Target, an arthropod NTF2-related export protein (possibly a single domain of it): MSLNPQYEEIGKGFVQQYYAIFDDPVNRENVVHFYSATDSFMTFEGRQIQGAPKILEKVQSLSFQKISIVITTVDSQPTFDGGVLISVLGRLKCDDDPPHSFSQIFLLKPNGGSFLVAHDIFRLNIHNSA

Starting binder, a nanobody of 121 residues: QVQLQESGGGLVQPGGSLRLSCAASGRTDNTYASSWFRQAPGKEREFVAVAIRRGGRTFYADSVQGRFTVSRDDAKNTVYLQMNSLKPEDTAVYYCAIFIARDDGGFHLYWGQGTQVTVSA

Computed backbone of the complex, before any changes:
Amino acid sequence: MSLNPQYEEIGKGFVQQYYAIFDDPVNRENVVHFYSATDSFMTFEGRQIQGAPKILEKVQSLSFQKISIVITTVDSQPTFDGGVLISVLGRLKCDDDPPHSFSQIFLLKPNGGSFLVAHDIFRLNIHNSA
Amino acid sequence: QVQLQESGGGLVQPGGSLRLSCAASGRTDNTYASSWFRQAPGKEREFVAVAIRRGGRTFYADSVQGRFTVSRDDAKNTVYLQMNSLKPEDTAVYYCAIFIARDDGGFHLYWGQGTQVTVSA
Repeated sequence: MSLNPQYEEIGKGFVQQYYAIFDDPVNRENVVHFYSATDSFMTFEGRQIQGAPKILEKVQSLSFQKISIVITTVDSQPTFDGGVLISVLGRLKCDDDPPHSFSQIFLLKPNGGSFLVAHDIFRLNIHNSA
Repeated sequence: QVQLQESGGGLVQPGGSLRLSCAASGRTDNTYASSWFRQAPGKEREFVAVAIRRGGRTFYADSVQGRFTVSRDDAKNTVYLQMNSLKPEDTAVYYCAIFIARDDGGFHLYWGQGTQVTVSA
């Protein structure tokens, strides 16, 4: 077993950095660099997307100019391969829309002394959001 | 490989000011955000401030809003934390952190070694 004892700090650091970049429309597309072309899966509101190029297309398709994100809870767990499983609960407000609760799961996979986002599941906490 | 070196910590009286620096060495051209965290004895590391590389946007924890200012000097690969109106509850080890993208996908997370800030009469 190779549990990373720094999983809590890694989880908090990653979440803050990810949303700080995503929240800034000038830098939003730069979140793509957390992902891999071959080993990253994103499920966005039920749609499965594989690989950094397709994830970038999804991020580019978002039309809002301003976002305000408040993270309310971050839970982190170490994985047996040295990664970090992260559960995020928060609220987001896009442009002048009402705020919505959301949930997001990240799995950070170790990659040669670094990490990549191997799994990413995003869901607005809205029933009947199909 | 990137190394981060914090400096500027020390002992200061309540109401005083300090300026922390975090100098990065190595390849930093893919840095997207630079952050400050702090950890008081017996407590979890907590977010303090972040500077986004493009656009100059900054974000702060509620506990420091209006008293702390984060800024970047990209020419020197350095991020700063100006801390004003310091309180005893600001006593902590302050860490900088940066995320640097890999060319082949993924990212490095780098932490500095920390600098001690002590606020006491």

The site spans a helical stretch of the target from E9 to F34, adjoining loops, and strand residues between L108 and V117. In the starting design, the binder's CDR3 lies against target F14, H33, F34 and F115, its CDR2 reaches D24 and N27, and its CDR1 meets Q17, I21, N30 and H33. Framework residues cover target E9, K12 and Q16. Numbering is sequential along each chain and follows no antibody scheme.

All structures and binding outcomes here are computed, and none comes from measurement. Each step edits the reference, the best design up to that point, and is compared with it.

## Step 1: F107D

The F107D variant shows far poorer predicted binding. In the reference, this CDR3 phenylalanine rests against target F14, F34, L108 and F115, and its backbone hydrogen-bonds to that of F115. With aspartate, no reliable pose emerges, plausibly because a small, charged group is costly to bury among nonpolar side chains. The starting design remains the reference.

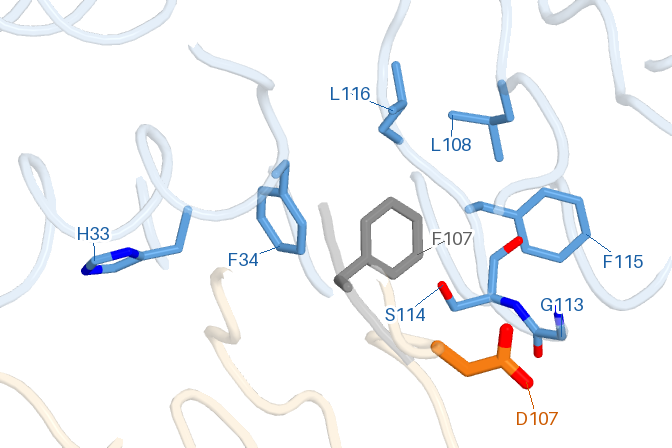
F107D laid onto the earlier pose near target F34, L108 and F115, with the old side chain gray, the new one orange and target residues blue. Each close-up shows one of several predicted models, with close polar atoms joined by dashes; the description keeps to bonds found in a majority of the models.

## Step 2: G106A

What G106A does to predicted binding is reduce it sharply. Binder G106, in CDR3, forms backbone hydrogen bonds with target H33 and Y35, whereas the alanine variant cannot be placed with confidence. A methyl group may disturb this arrangement of the loop, though without a pose the cause is uncertain. The edit is dropped.

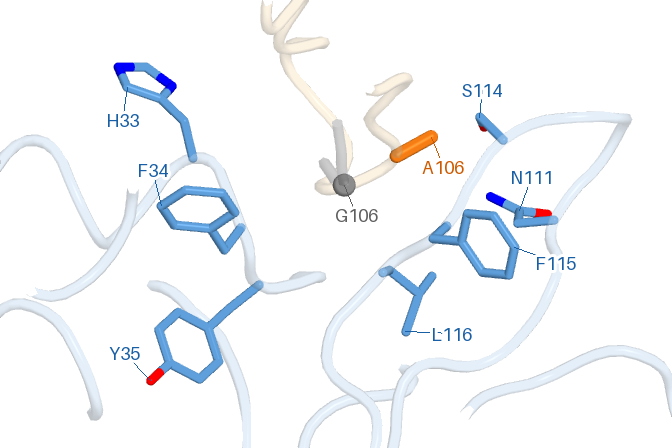
G106A beside target H33, F34 and Y35.

## Step 3: Y32L+R54I

For the modelled complex, Y32L+R54I is an affinity-enhancing change. In CDR1, Y32 lies against target I21, N30 and H33 and hydrogen-bonds to H33; leucine retains only the packing with H33. In CDR2, position 54 keeps its backbone hydrogen bond to target N27. These contacts do not explain the gain, and neither edit can be credited alone. Both enter the reference.

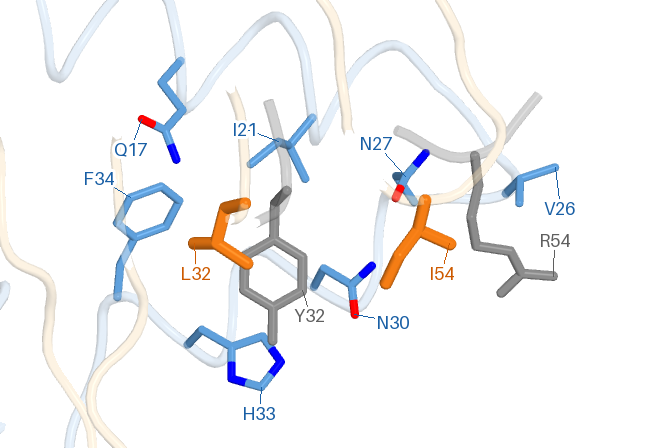
Y32L+R54I with target I21, N27, N30 and H33.

## Step 4: A101E

In the presence of A101E, predicted binding appears diminished. This CDR3 position touches target H33 as either alanine or glutamate, but binder L32 loses its own contact with H33. The larger, charged side chain gains no salt bridge and may pay a price for shedding water. Alanine stays.

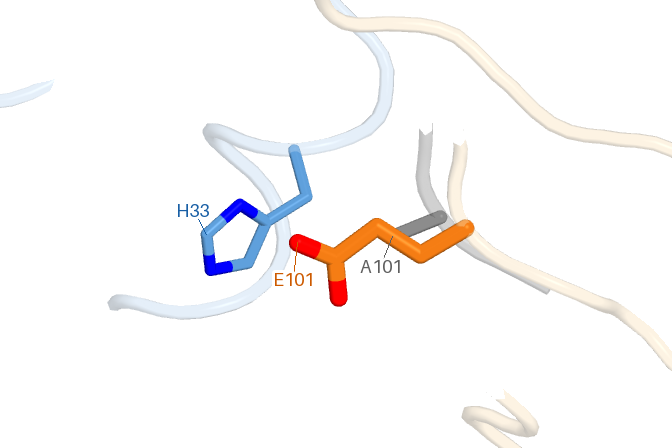
A101E next to target H33.

## Step 5: I54V

The computed effect of I54V on binding is essentially null. Both residues hydrogen-bond to target N27 through the binder's backbone, an interaction that a slightly shorter side chain would not be expected to disturb. The reference keeps isoleucine.

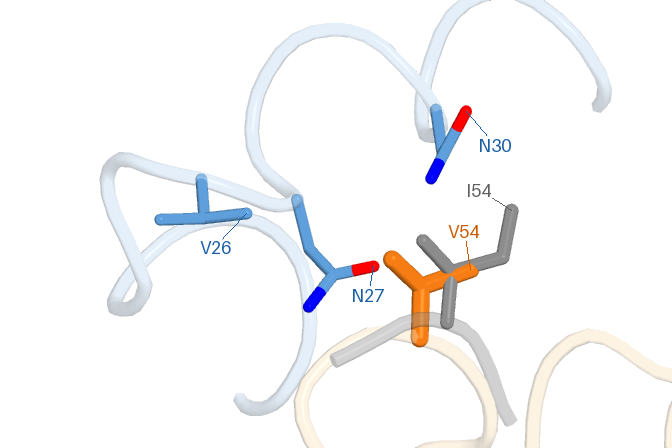
I54V near target V26, N27 and N30.

## Step 6: I52L

I52L appears beneficial to predicted binding. Isoleucine at this CDR2 position contacts target A20 and N27, and leucine adds I21 and D24. The two residues are isomers, so the gain probably reflects shape: leucine branches farther from the backbone and seems to fit this surface more fully. L52 is carried forward.

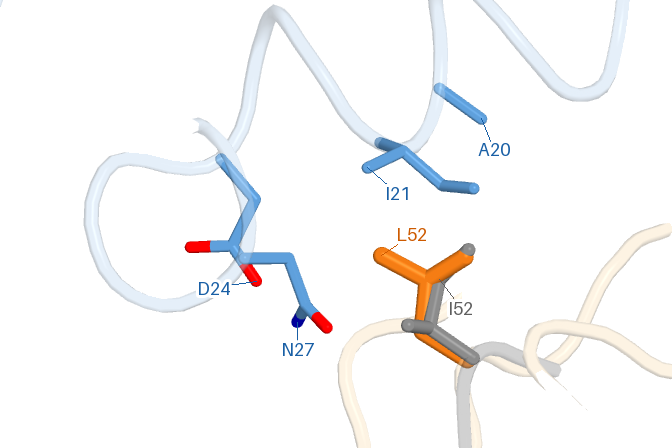
I52L among target A20, I21, D24 and N27.

## Step 7: G106Q+F107Y

The G106Q+F107Y variant shows much poorer binding in the prediction. The reference pairs the backbone of binder G106 with target H33 and seats F107 among nonpolar residues, but the variant yields no dependable pose. Glutamine may crowd the loop, or the tyrosine hydroxyl may lack room or a partner; the two possibilities cannot be separated. Neither edit is kept.

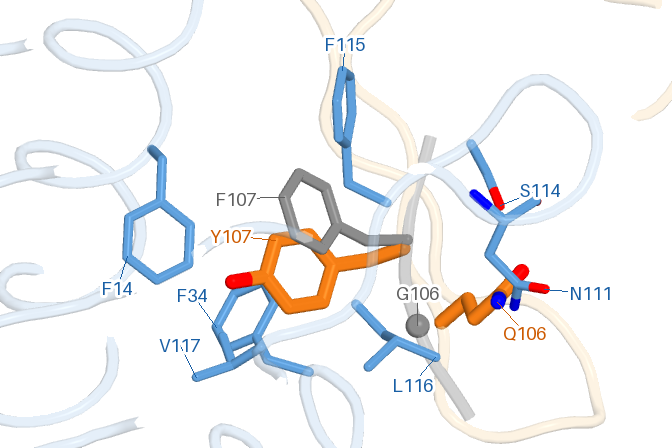
G106Q+F107Y laid onto the earlier pose, with target F14, F34, F115 and V117.

## Step 8: I54L

I54L does essentially nothing to predicted binding. Leucine preserves the backbone hydrogen bond to target N27 and also leans against that residue. Elsewhere, binder F59 trades target A20 for D24, R45 loses a backbone hydrogen bond to target K12, and R57 loses a salt bridge with target D23. Position 54 seems indifferent among the aliphatic residues tried, and I54 stays.

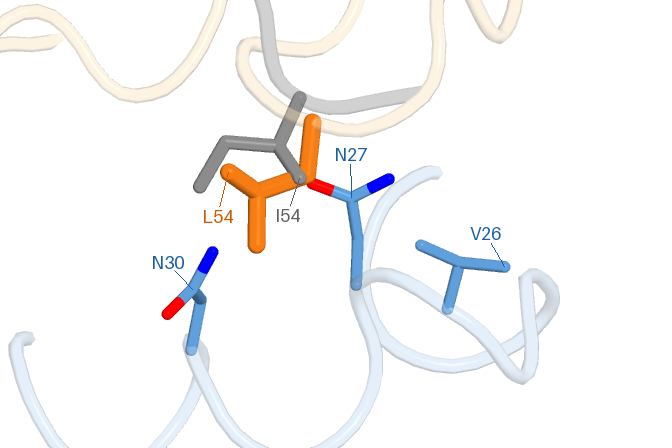
I54L near target V26, N27 and N30.

## Step 9: F107P

F107P is predicted to be a strongly affinity-reducing change. No trustworthy pose remains in which to trace the former contacts with target F14, F34, L108 and F115. Proline removes the aromatic ring, constrains the loop and lacks an amide hydrogen, which may also compromise backbone pairing with F115. The reference is unchanged.

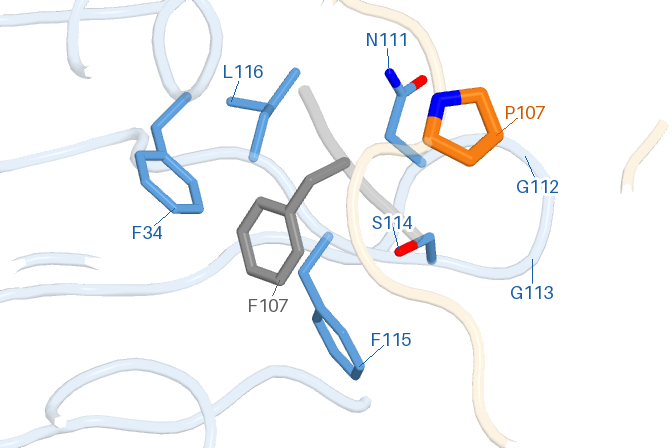
F107P with target F34, S114, F115 and L116.

## Step 10: F99I

With F99I, modelled binding appears enhanced. The CDR3 phenylalanine contacts target G13, F14 and Q17, while isoleucine contacts Q17 and F34. Binder L32 gains packing with target N30, and binder A33 and S35 with Q17, suggesting that a smaller residue lets CDR1 settle closer. Binder E44 also loses an unfavorable proximity to target E8, although R57 gives up its salt bridge with target D23. I99 joins the reference.

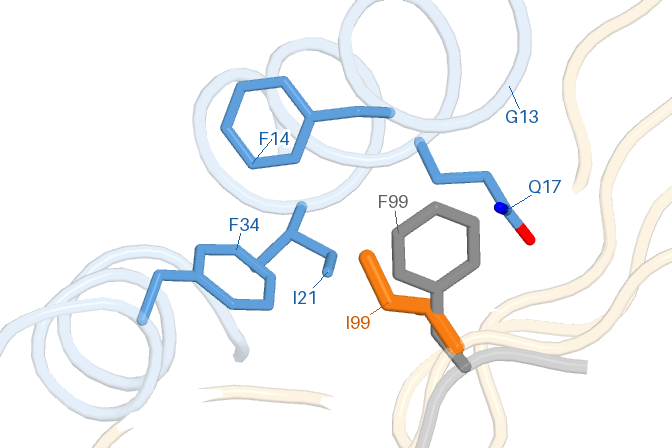
F99I among target G13, F14, Q17 and F34.

## Step 11: G106I+F107L

The predicted effect of G106I+F107L is strongly unfavorable. Binder I106 loses the backbone bond to target H33 and only grazes H33, N111, S114 and F115. Binder L107 keeps its contacts with target F34 and F115 and adds a backbone hydrogen bond to S114, but no longer reaches F14 or L108. Binder H108 also comes away from target S114. Either edit could be responsible, and both are discarded.

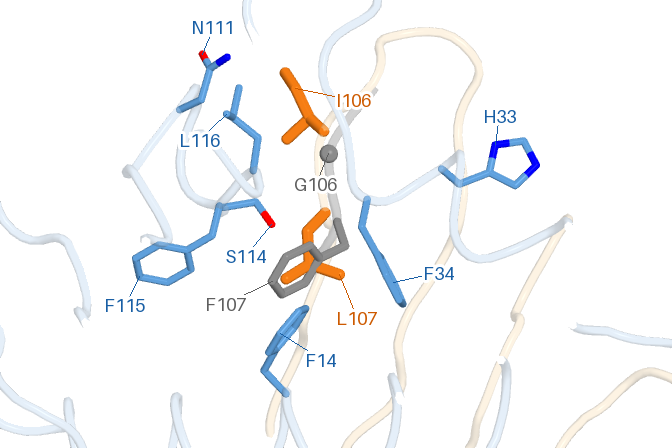
G106I+F107L with target F14, H33, F34, S114 and F115.

## Step 12: F107I

F107I appears detrimental to predicted binding. Isoleucine retains the backbone bond to target F115 and the contact with F34, but loses the packing against F14, L108 and F115. Binder L32 also parts from target N30 and F34. Hydrophobicity alone seems insufficient here, with the reach and flat shape of the ring probably mattering too. F107 stays.

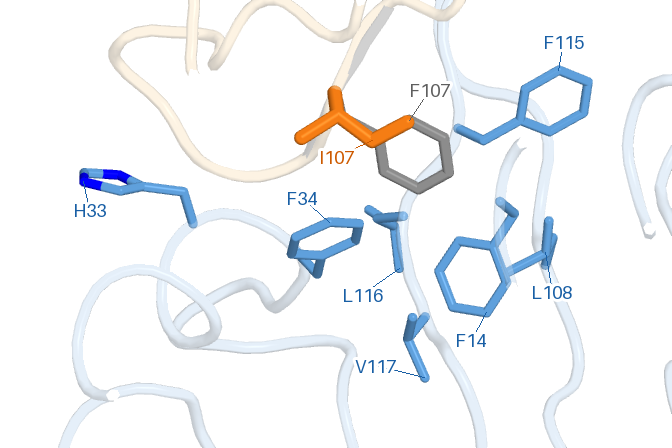
F107I among target F14, F34, L108 and F115.

## Step 13: I99L

The I99L variant shows essentially unchanged predicted binding. Leucine keeps the contacts with target Q17 and F34 and adds F14, to no evident benefit. This fits the inference that a medium aliphatic residue suits the position better than phenylalanine, whatever its branching. The reference retains I99.

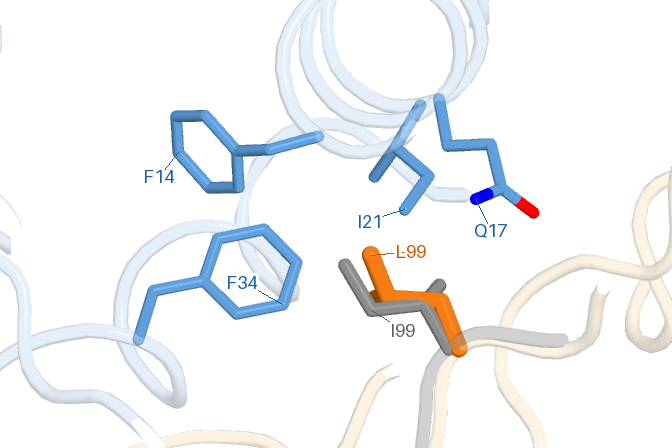
I99L with target F14, Q17 and F34.

## Step 14: R57H+G106T

R57H+G106T leaves computed binding about where it was. In CDR2, histidine replaces the salt bridge to target D24 with a hydrogen bond and packs against D24 and V26. Binder T106 loses the backbone bond to target H33, but lies against N111, F115 and L116 and hydrogen-bonds to S114. Binder I54 and F59 gain packing, while L32, F37 and V50 lose some.

Glycine is thus not indispensable at 106, at least alongside H57. Threonine's new contacts may compensate for the lost bond, though the edits could also offset each other. Neither is adopted.

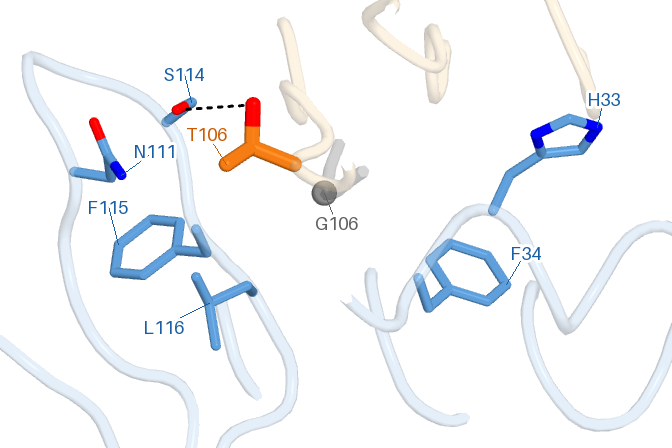
G106T with target H33, N111, S114, F115 and L116.

## Step 15: G105N

In the model, G105N is an affinity-neutral change. This CDR3 glycine only brushes target H33 and Y35, whereas asparagine rests against Y35 and S36. Binder R102 gains a hydrogen bond to the backbone of target N111, and F107 gains contact with target L116. The position evidently has room for a side chain, but the added contacts bring no clear advantage, so G105 stays.

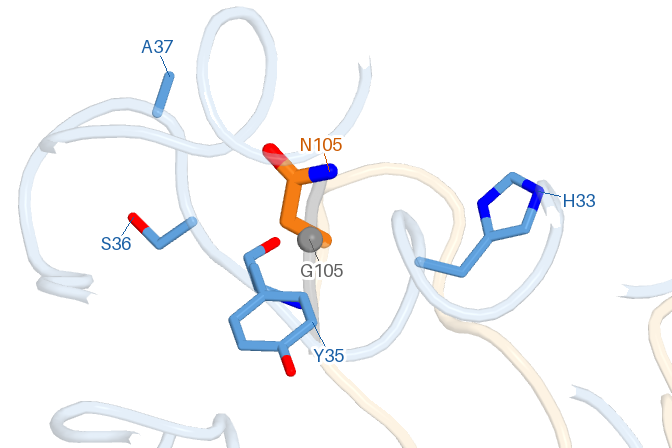
G105N beside target H33, Y35 and S36.

## Step 16: A33N+I54S

In the presence of A33N+I54S, predicted binding appears greatly diminished. In CDR1, A33 simply touches target Q17; asparagine hydrogen-bonds to its side chain and backbone and also contacts I21. Binder S54 loses the bond to target N27 and holds no stable contact.

Binder L32, S35 and F37 lose packing with target F34, Q17 and K12, respectively. Binder R57 gains a backbone hydrogen bond to target D24, but E44 again approaches the like-charged target E8. Crowding at 33 or loosening at 54 could each account for the result, and neither edit is kept.

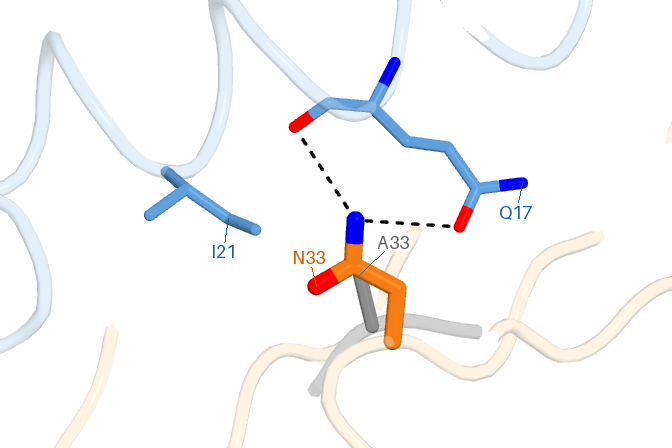
A33N with target Q17 and I21.

## The final design and what the target favors

The best design overall is the reference set in step 10, which carries Y32L+I52L+R54I+F99I. Its interface is modelled with confidence, and its predicted binding is far better than that of the starting design.

Final sequence: QVQLQESGGGLVQPGGSLRLSCAASGRTDNTLASSWFRQAPGKEREFVAVALRIGGRTFYADSVQGRFTVSRDDAKNTVYLQMNSLKPEDTAVYYCAIIIARDDGGFHLYWGQGTQVTVSA

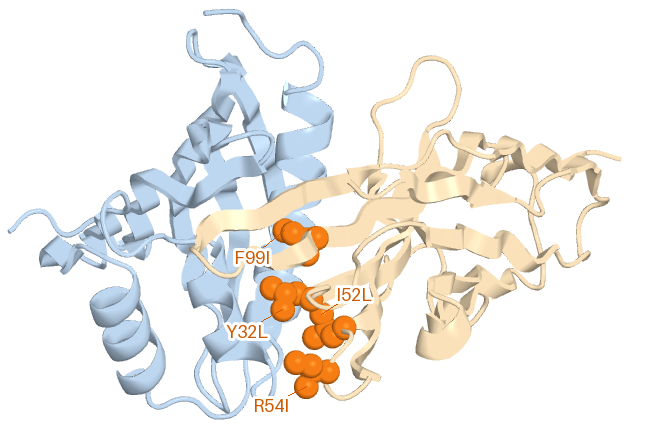
The whole final complex, with the target pale blue, the binder pale orange and the side chains that differ from the start as orange spheres.

The predictions favor an interface anchored by phenylalanine at binder 107, set against target F14, F34, L108 and F115 and paired with the backbone of F115. Aspartate, proline and isoleucine are best avoided there, while tyrosine and leucine fare badly in the paired edits tried. At 106, glycine bonded to the backbone of target H33 is the best-supported choice; alanine is disfavored, and threonine is tolerated in combination with H57.

Around this anchor, the predictions favor well-fitted aliphatic side chains: isoleucine or leucine at binder 99 against target Q17 and F34, and leucine at 52 across target A20, I21, D24 and N27. Leucine at 32 is supported only jointly with I54, and position 54 accepts isoleucine, valine or leucine while its backbone bonds to target N27. Alanine is preferred to glutamate at 101, and the polar pair A33N+I54S is to be avoided. The framework contacts with target E9, K12 and Q16 persist, though their contribution is untested. Throughout, added contacts alone are a poor guide to predicted binding, and the fit of each side chain appears to matter more.